# A nanobody against the HrpB C-terminal domain, mutation by mutation

The starting design is a 120-residue nanobody modelled against a protein from Actinomycetota that contains the C-terminal domain of the ATP-dependent RNA helicase HrpB.

Target sequence: MQSVLGWDKSSQVDRLAPRSFQPPKGRPAEINYADPTVPTISVRVQHLFGVAKHPCVLDGRVPLRIQLLSPADRPIQVTADLPGFWSGSWADVRKDMAGRYPKHDWPVNPNA

Starting nanobody: QVQLQESGGGLVQPGGSLRLSCAASGSTISRYLVGWYRQDPGKGRELVALIYLGDVTFYAGSVKGRFTISRDNAKNTVYLEMSSLKPEDTAVYYCNAIRFLGGGDRDRFWGQGTQVTVSS

The two are predicted to dock like this:
Amino acid sequence: MQSVLGWDKSSQVDRLAPRSFQPPKGRPAEINYADPTVPTISVRVQHLFGVAKHPCVLDGRVPLRIQLLSPADRPIQVTADLPGFWSGSWADVRKDMAGRYPKHDWPVNPNA
Amino acid sequence: QVQLQESGGGLVQPGGSLRLSCAASGSTISRYLVGWYRQDPGKGRELVALIYLGDVTFYAGSVKGRFTISRDNAKNTVYLEMSSLKPEDTAVYYCNAIRFLGGGDRDRFWGQGTQVTVSS
């Protein structure tokens, strides 16, 4: 049931298309709906450690497109399949990140 | 800025069918989350159905299985096909389009509404 506040008439829209995604670490990542068929977040890759299930909107029907970022907010890779990224490309990305950002922790298995 | 014009409402007997249209001008409808809402006098607007590009749709429980929302991008129009209509479906039906802006901001646009009356 919607409340009497002005934006509350769209509360089901806010549930289906939320404004942000909260990673396990760091601040909420704003969801960009400029192309509503490809809602997109940009998140530092280390803030997604522990995320084993790909984040979605619209009751699980549309995966977020994730622009993975370095600790310096530089683009690494785009994915709509985070488990596939962890089991595939992460190995090479980890080695590159460990070389460029040696003070950060870069686990072999980020979901352990 | 999008402008929305609803049409297709009218008087229908219980069990009947109607097709509502929401024609958009001034912007491309596929850039929006589009919904149909309905309103009884003195009450708030109830969400009926939503559509995103790529035919991702959602329905209120009270209309699921009876109503179908669709989009024709070539005609810049969203439809609500209503079947098995009941007296409790009587309402003014409004089309709504939401454009998501950066920073969590949203623009909302409403049509003028079209009356649907279901009675014997």
């Amino acid at each position: 049931m919607q409340s009497v506040l002005g934006w509350d008439k769209s509360s089901q829209v806010d549930r289906l298309a939320p404004r942000s995604f909260q990673p396990p670490k760091g601040r909420p990542a704003e969801i960009n709906y400029a192309d509503p068929t490809v809602p997109t977040i940009s998140v530092r890759v280390q803030h997604l450690f522990g995320v084993a299930k790909h984040p979605c909107v619209l009751d699980g029907r549309v995966p977020l497109r994730i622009q993975l970022l370095s600790p310096a907010d530089r683009p690494i890779q785009v994915t709509a399949d985070l488990p596939g990224f962890w089991s595939g490309s992460w190995a090479d990305v980890r080695k590159d990140m460990a070389g460029r950002y040696p003070k950060h922790d870069w686990p072999v298995n980020p979901n352990a | 800025q999008v402008q929305l014009q609803e049409s297709g409402g009218g008087l229908v007997q219980p069990g009947g069918s109607l097709r509502l249209s929401c024609a958009a001008s001034g912007s491309t409808i596929s850039r929006y989350l589009v919904g149909w809402y309905r309103q009884d006098p003195g009450k708030g607007r109830e969400l009926v159905a939503l559509i995103y590009l790529g035919d991702v749709t959602f329905y209120a429980g009270s209309v699921k299985g009876r109503f179908t929302i669709s989009r024709d991008n070539a005609k810049n129009t969203v439809y609500l096909e209503m079947s098995s209509l009941k007296p409790e479906d009587t309402a003014v039906y409004y089309c709504n389009a939401i454009r998501f802006l950066g920073g969590g901001d949203r623009d909302r646009f409403w049509g003028q509404g079209t009356q649907v009356t279901v009675s014997s």

Residues are numbered sequentially along each chain, without an antibody numbering scheme. Every structure and every change in binding here is a computed prediction, unconfirmed by measurement.

The nanobody sits across a short helix and the loops around it. In its CDR2, Tyr52 rests against the target's Leu58, Leu53 against Thr37, and Val56 against Arg61 and Val62. The nanobody's Thr57 hydrogen-bonds through its backbone to Arg61, and its Phe58 lies among the target's Leu16, Leu58, Asp59 and Arg61. From the framework, Leu47 meets the target's Gln12.

In CDR3, Ile98 covers the target's Val13, Phe100 its Ala17 and Tyr33, and Arg108 its Trp7. The backbones of Gly103 and Gly104 hydrogen-bond to the target's Glu30, with Gly104 also reaching Arg19, while Arg106 pairs with the target's Asp14.

Each variant carries mutations in the nanobody and is compared with the reference, meaning the best design so far.

## The CDRs around the target's helix

Q: If we make Gly54Thr + Arg106Tyr, do we lose predicted affinity?

A: Yes, it falls, and no reliable pose emerges. In the reference, Arg106 forms a salt bridge with the target's Asp14 and a hydrogen bond to the backbone of Ala17, while Gly54 only grazes Thr37. Tyrosine cannot supply that charge, which makes it the likelier culprit, though this variant cannot separate the two mutations.

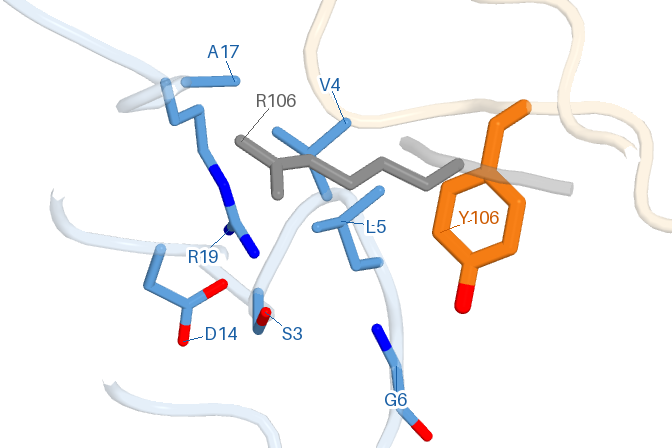
Arg106Tyr near the target's Asp14, Ala17 and Arg19, with the old side chain gray, the new one orange and target residues blue. Dashes in these pictures mark polar contacts in a single prediction; the text counts only contacts that most of the models share.

Q: Is the Arg31Pro variant worth pursuing for binding?

A: Not for binding, which is predicted to stay about the same. Arginine and proline alike only brush the target's Pro36, so in this reference the CDR1 side chain seems to have little to lose.

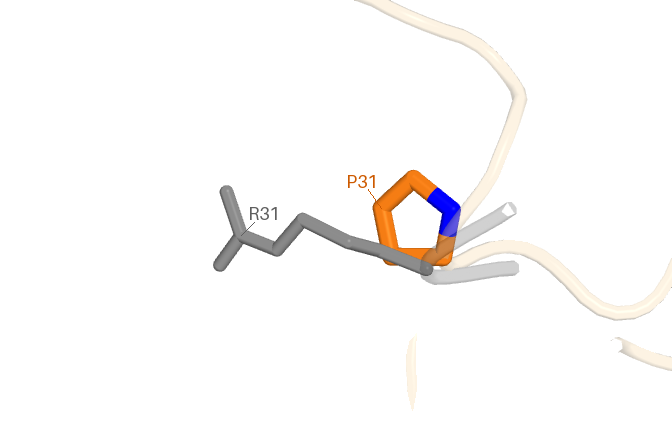
Arg31Pro, with no target residue close enough to be drawn.

Q: Would Arg108Ser be a gain or a loss for binding to the target?

A: Neither one, according to the prediction. Arg108 leans on the target's Trp7, and the short serine makes no lasting contact. That interaction appears dispensable, and the reference stays as it is.

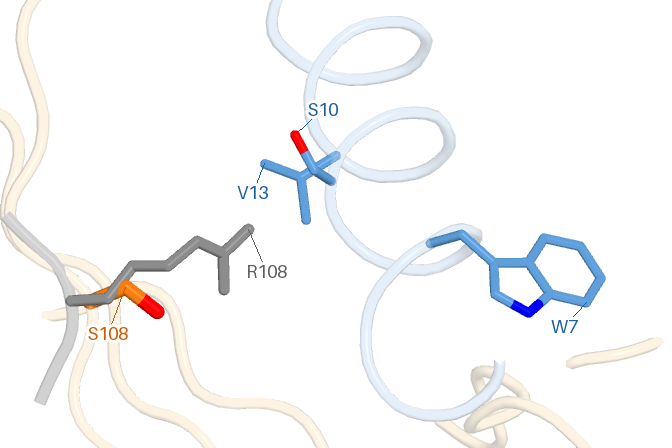
Arg108Ser beside the target's Trp7, Ser10 and Val13.

Q: Is binding impaired by Arg106Leu?

A: Yes, modelled binding is impaired, and the nanobody has no dependable placement. This time position 106 changes alone. Leucine can neither pair with the target's Asp14 nor donate a side-chain hydrogen bond to Ala17. Those bonds seem to outweigh the cost of holding an arginine near the target's similarly charged Arg19.

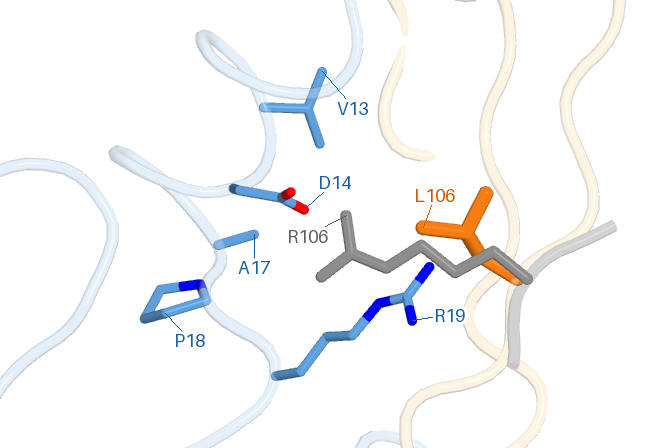
Arg106Leu among the target's Asp14, Ala17, Pro18 and Arg19.

Q: Which better describes Phe100Trp + Arg108Leu: a stronger binder than the reference, or a weaker one?

A: A weaker one is predicted, with an uncertain pose. Phe100 fits against the target's Ala17 and Tyr33, where tryptophan's larger ring system may lack room. Since Arg108 can give way to serine, suspicion falls on position 100, but leucine at 108 is not tested alone.

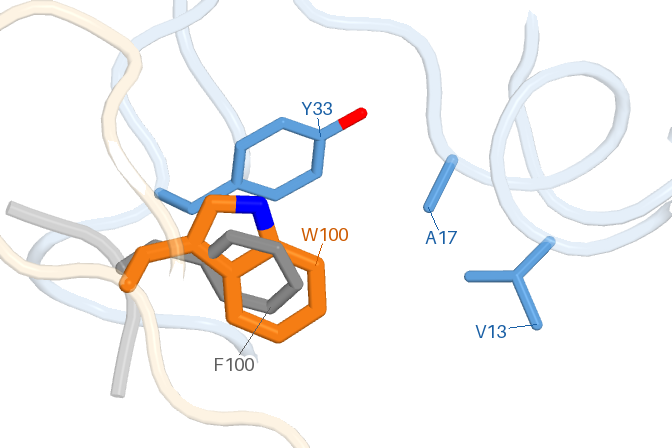
Phe100Trp next to the target's Val13, Ala17 and Tyr33.

Q: Should I expect Leu50Trp to boost binding?

A: No, expect a decline. Leu50 makes only glancing contact with the target's Leu16, which might suggest a gap to fill. Yet the tryptophan variant finds no convincing pose, perhaps because the space is too tight for so large a side chain.

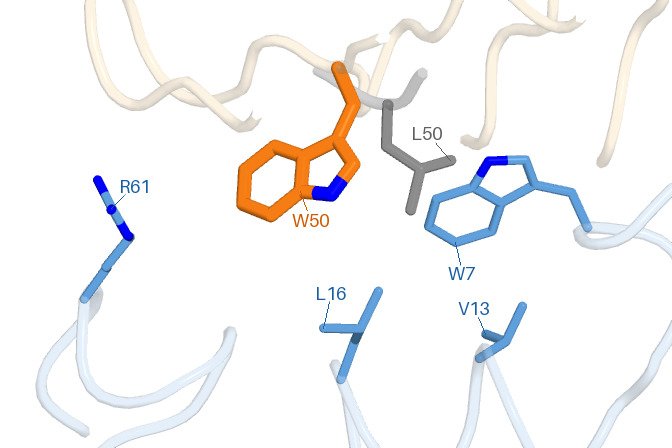
Leu50Trp with the target's Trp7, Val13, Leu16 and Arg61.

## The CDR3 tip and the CDR2 face

Q: If we make Gly104Ser, do we lose predicted affinity?

A: No, we gain it, and this variant becomes the reference. Serine keeps glycine's backbone hydrogen bonds to the target's Arg19 and Glu30, nestles against both, and adds a side-chain hydrogen bond to Glu30. A small hydroxyl group is a natural partner for that carboxylate.

The neighbours adjust too. The nanobody's Gly103 trades its bond to Glu30 for bonds to the target's Asn32 and the backbone of Tyr33. Phe100 now reaches the target's Pro36, while Val56 loses touch with Val62. The benefit may come from this reseating as well as from the hydroxyl.

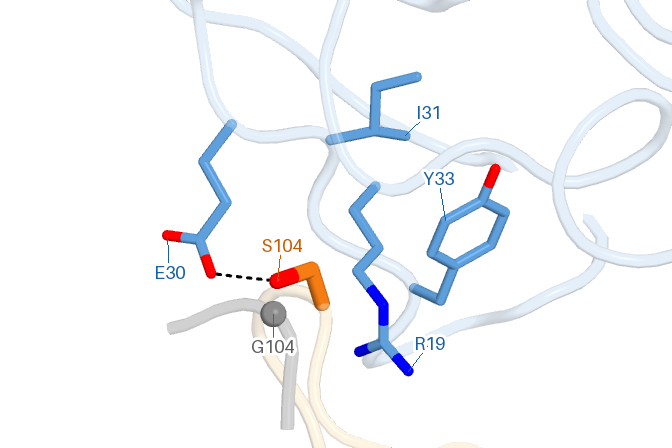
Gly104Ser alongside the target's Arg19, Glu30, Ile31 and Tyr33.

Q: Is the Leu50Phe + Phe58Tyr variant worth pursuing for binding?

A: No, it is predicted to bind worse, and its pose is unresolved. Leu50 lightly touches the target's Val13 and Leu16, and Phe58 is framed by Leu16, Leu58, Asp59 and Arg61. Both mutations add bulk near Leu16. Crowding would fit the Leu50Trp result, but either change could be responsible.

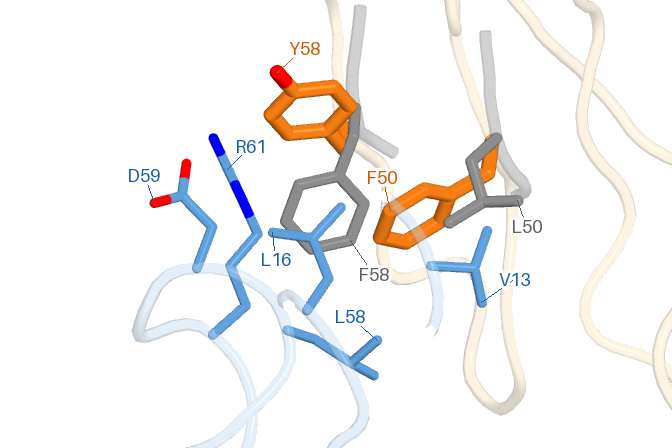
Leu50Phe + Phe58Tyr facing the target's Val13, Leu16, Leu58, Asp59 and Arg61.

Q: Would Asp105Ser be a gain or a loss for binding to the target?

A: A predicted gain, so it joins Gly104Ser in the reference. Asp105 only skims the target's Arg19, and serine has no persistent contact, so the local contacts do not explain the result. Farther away, the nanobody's Arg31 gains a salt bridge with the target's Asp35 and settles against Pro36, while Arg108 loses a salt bridge it had formed with Asp14. The effect may be indirect, through how the loops sit.

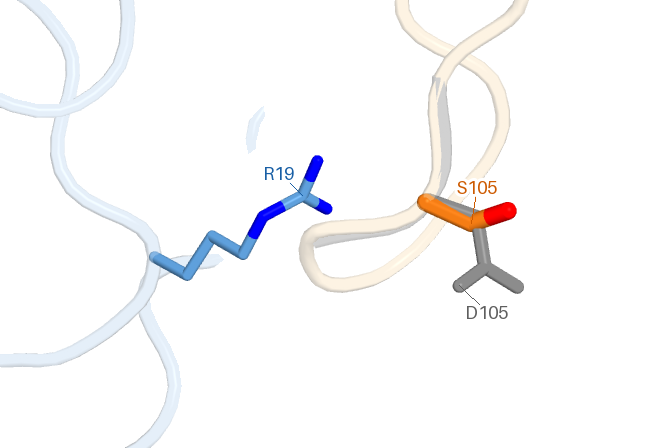
Asp105Ser near the target's Arg19.

Q: Is binding impaired by Tyr52Gln?

A: Yes, severely in the prediction, and no credible pose remains. In the current reference, Tyr52 hydrogen-bonds to the backbone of the target's Pro36 and lies against Pro36, Leu58 and Val62. Glutamine can form hydrogen bonds, but it lacks the broad ring that probably suits this hydrophobic patch.

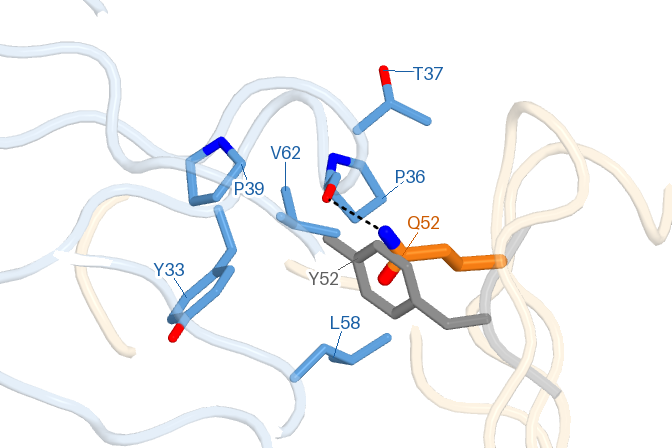
Tyr52Gln amid the target's Pro36, Thr37, Leu58 and Val62.

## Across all three CDRs

Q: Which better describes Arg31Leu: a stronger binder than the reference, or a weaker one?

A: A much weaker one, as modelled. Leucine gives up the salt bridge to the target's Asp35 and only brushes Pro36. The nanobody's Gly103 also loses its bonds to the target's Asn32 and Tyr33. Proline was tolerated here before the salt bridge existed, which suggests that a position's value depends on the rest of the design.

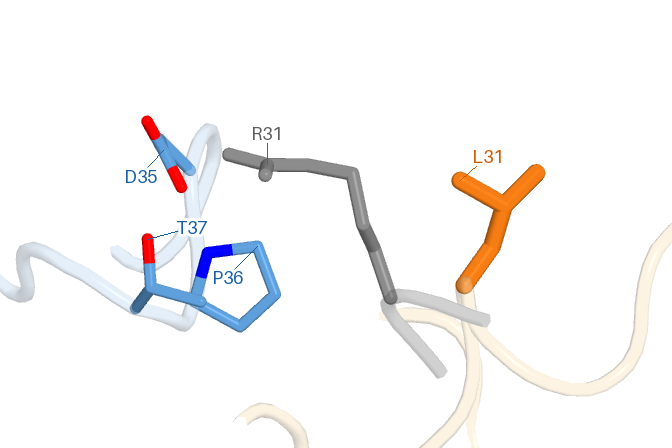
Arg31Leu beside the target's Asp35, Pro36 and Thr37.

Q: Should I expect Phe58Met + Ser104Asp to boost binding?

A: No, expect a steep decline, with no trustworthy pose. Methionine removes the ring lying against the target's Leu16, Leu58 and Asp59. Aspartate puts a negative charge where serine hydrogen-bonds to the target's Glu30, inviting repulsion. Either could do harm, and the blame cannot be divided.

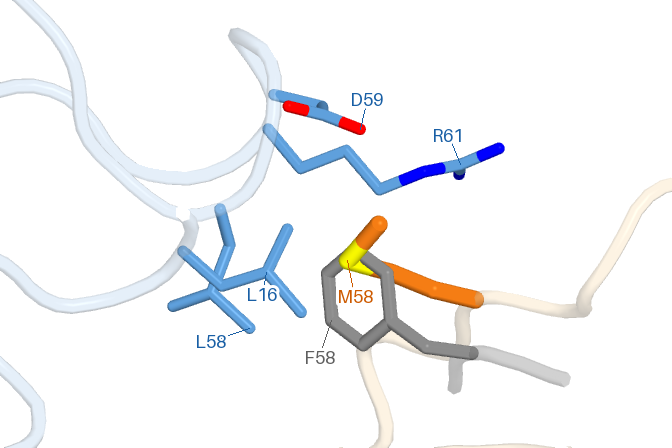
Phe58Met with the target's Leu16, Leu58, Asp59 and Arg61.

Q: If we make Val56Pro, do we lose predicted affinity?

A: Yes, it drops sharply, and the pose shifts. Valine sits against the target's Leu58 and Arg61, whereas proline keeps no regular contact. The nanobody also loses the hydrogen bonds from Tyr52 to Pro36 and from Thr57 to Arg61. Its Phe58 moves from the target's Leu16 to Gln12, and Phe100 picks up Ala17. Proline's constrained backbone probably distorts this stretch of CDR2.

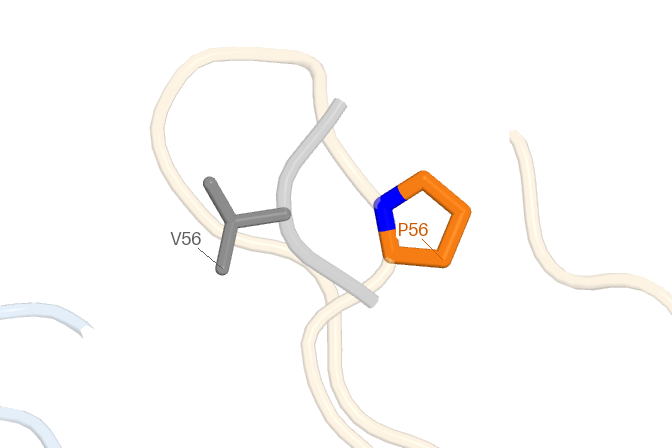
Val56Pro, with the old binder laid onto the new pose and no target residue close enough to be drawn.

Q: Is the Gly102Asn variant worth pursuing for binding?

A: Not for binding, as the prediction is essentially unchanged. Like glycine, asparagine only grazes the target's Asn32 and Ala34. Elsewhere, Phe100 gains contact with the target's Ala17 and Arg108 regains its salt bridge to Asp14, without a net benefit. The reference keeps Gly102.

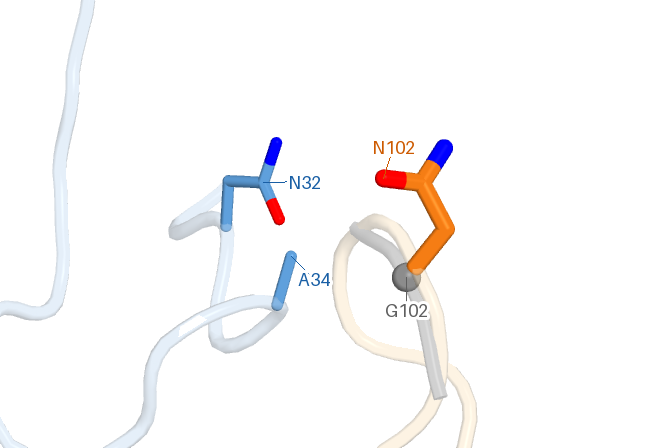
Gly102Asn near the target's Asn32 and Ala34.

Q: Would Leu33Arg + Thr57Arg be a gain or a loss for binding to the target?

A: A large predicted loss, leaving the pose undetermined. The nanobody's Leu33 sits at the edge of the target's Val13, and Thr57 bonds through its backbone to Arg61. One mutation brings charge to a hydrophobic spot, and the other places a positive side chain near another. Both are plausible causes, but neither is isolated.

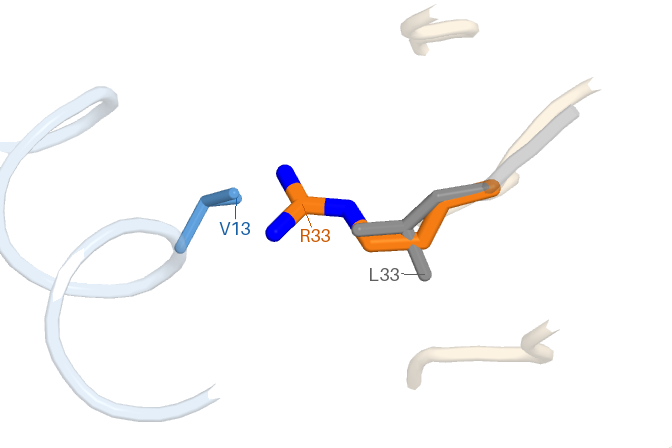
Leu33Arg near the target's Val13, with the variant laid onto the earlier design's pose.

## The loop from the target's Glu30 to Thr37

Q: Is binding impaired by Ser104Leu?

A: Yes, the computed loss is large. Leucine keeps the contacts with the target's Arg19 but loses serine's hydrogen bonds to Glu30 and the backbone of Ile31. Gly103 bonds to Glu30 again, while the nanobody's Arg31 lets go of Asp35 and Pro36, and Phe100 leaves Pro36. A bulky, nonpolar side chain seems to unseat the nanobody along this whole loop.

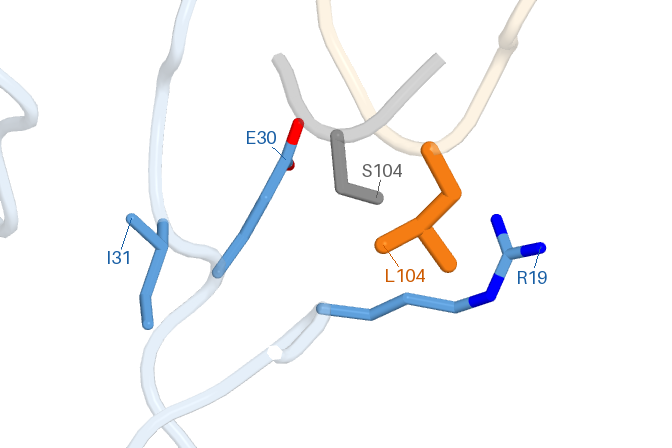
Ser104Leu alongside the target's Arg19, Glu30 and Ile31.

Q: Which better describes Leu53Pro + Gly102Asn: a stronger binder than the reference, or a weaker one?

A: A stronger binder is predicted, and both mutations enter the reference. Pro53 keeps leucine's contact with the target's Pro36 but drops Thr37, and Asn102 now hydrogen-bonds to the target's Asn32. The nanobody's Leu33 closes onto Val13, while its Arg31 eases off Pro36.

Gly102Asn alone made no difference, so the proline appears to be needed, perhaps because it stiffens CDR2 in a suitable shape. Whether it would help without Asn102 is untested.

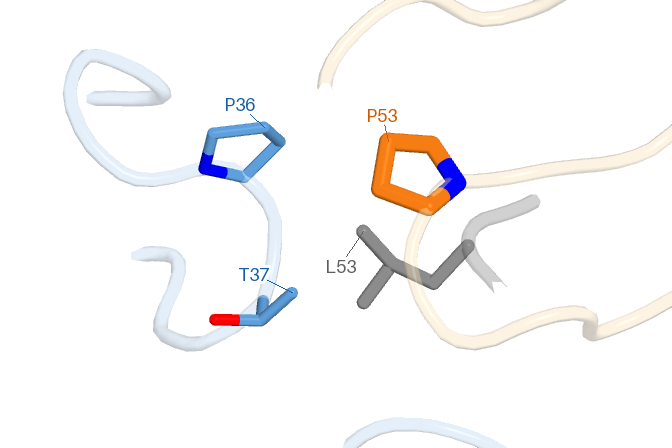
Leu53Pro beside the target's Pro36 and Thr37.

Q: Should I expect Gly103Thr to boost binding?

A: No, expect a decline. Glycine's backbone bonds to the target's Asn32 and Tyr33 disappear, leaving threonine in faint contact with Glu30, and Ser104 loses its side-chain bond to Glu30. The turn probably needs a close approach or a backbone shape that branched threonine cannot manage.

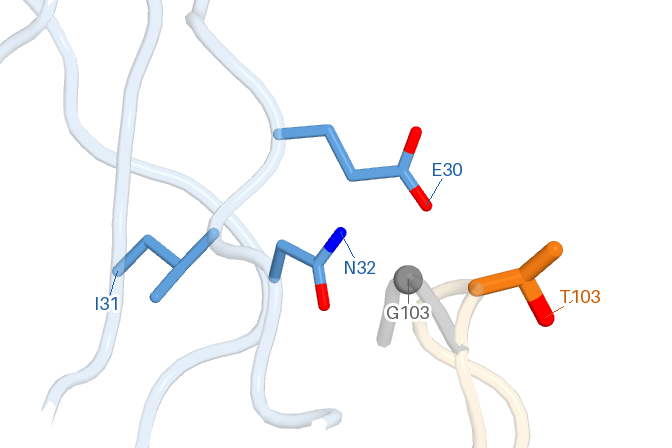
Gly103Thr next to the target's Glu30, Ile31 and Asn32.

Q: If we make Gly54Lys, do we lose predicted affinity?

A: No, it holds about level, and the reference keeps Gly54. Lysine rests against the target's Thr37, which glycine hardly reaches, but the extra contact brings no evident benefit. This tolerance fits the idea that Arg106Tyr drove the loss when paired with Gly54Thr.

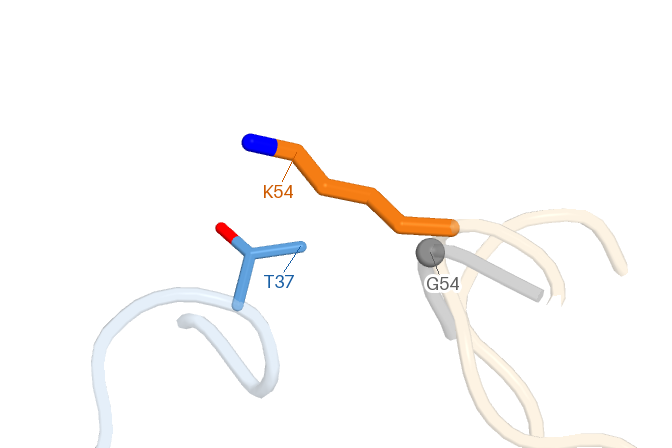
Gly54Lys near the target's Thr37.

## The whole interface

The best design overall carries Leu53Pro + Gly102Asn + Gly104Ser + Asp105Ser. It is predicted to bind far better than the starting nanobody, and its interface is modelled with confidence.

Final nanobody: QVQLQESGGGLVQPGGSLRLSCAASGSTISRYLVGWYRQDPGKGRELVALIYPGDVTFYAGSVKGRFTISRDNAKNTVYLEMSSLKPEDTAVYYCNAIRFLNGSSRDRFWGQGTQVTVSS

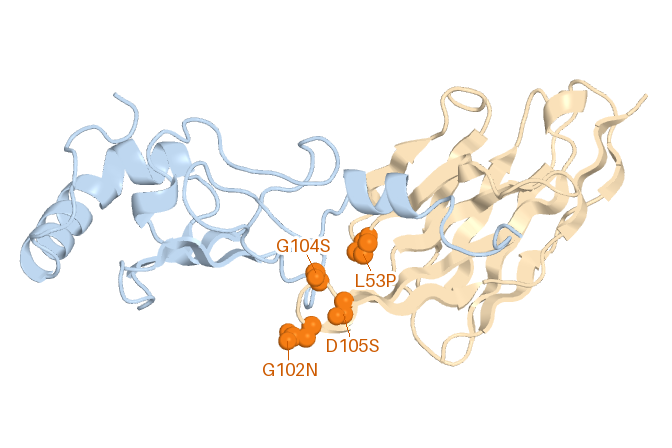
The final complex, with the target pale blue, the binder pale orange and the side chains that differ from the start as orange spheres.

So what does this target want? Along its loop from Glu30 to Asp35, the predictions favor a close-fitting, polar CDR3 tip: glycine at 103 for backbone bonding and a small hydroxyl at 104 for Glu30. They also favor serine over aspartate at 105, and Pro53 together with Asn102. Arginine is preferred at 106, facing the target's Asp14, and at 31 once it can reach Asp35.

The favored designs cover the target's hydrophobic surface with aromatic rings. Tyr52 sits against Pro36 and Leu58, Phe58 against Leu16 and Leu58, and Phe100 against Ala17, Tyr33 and Pro36, though the phenylalanines are only tested in paired mutations. The nanobody's Leu33, Leu50 and Ile98 surround the target's Val13, and its Val56 and Thr57 hold Arg61.

The predictions argue against swapping either salt-bridging arginine for leucine, removing the ring at 52, adding bulk at 50 or 103, and placing leucine at 104 or proline at 56. Positions 54 and 108 look more forgiving, accepting lysine and serine respectively with little change in predicted binding.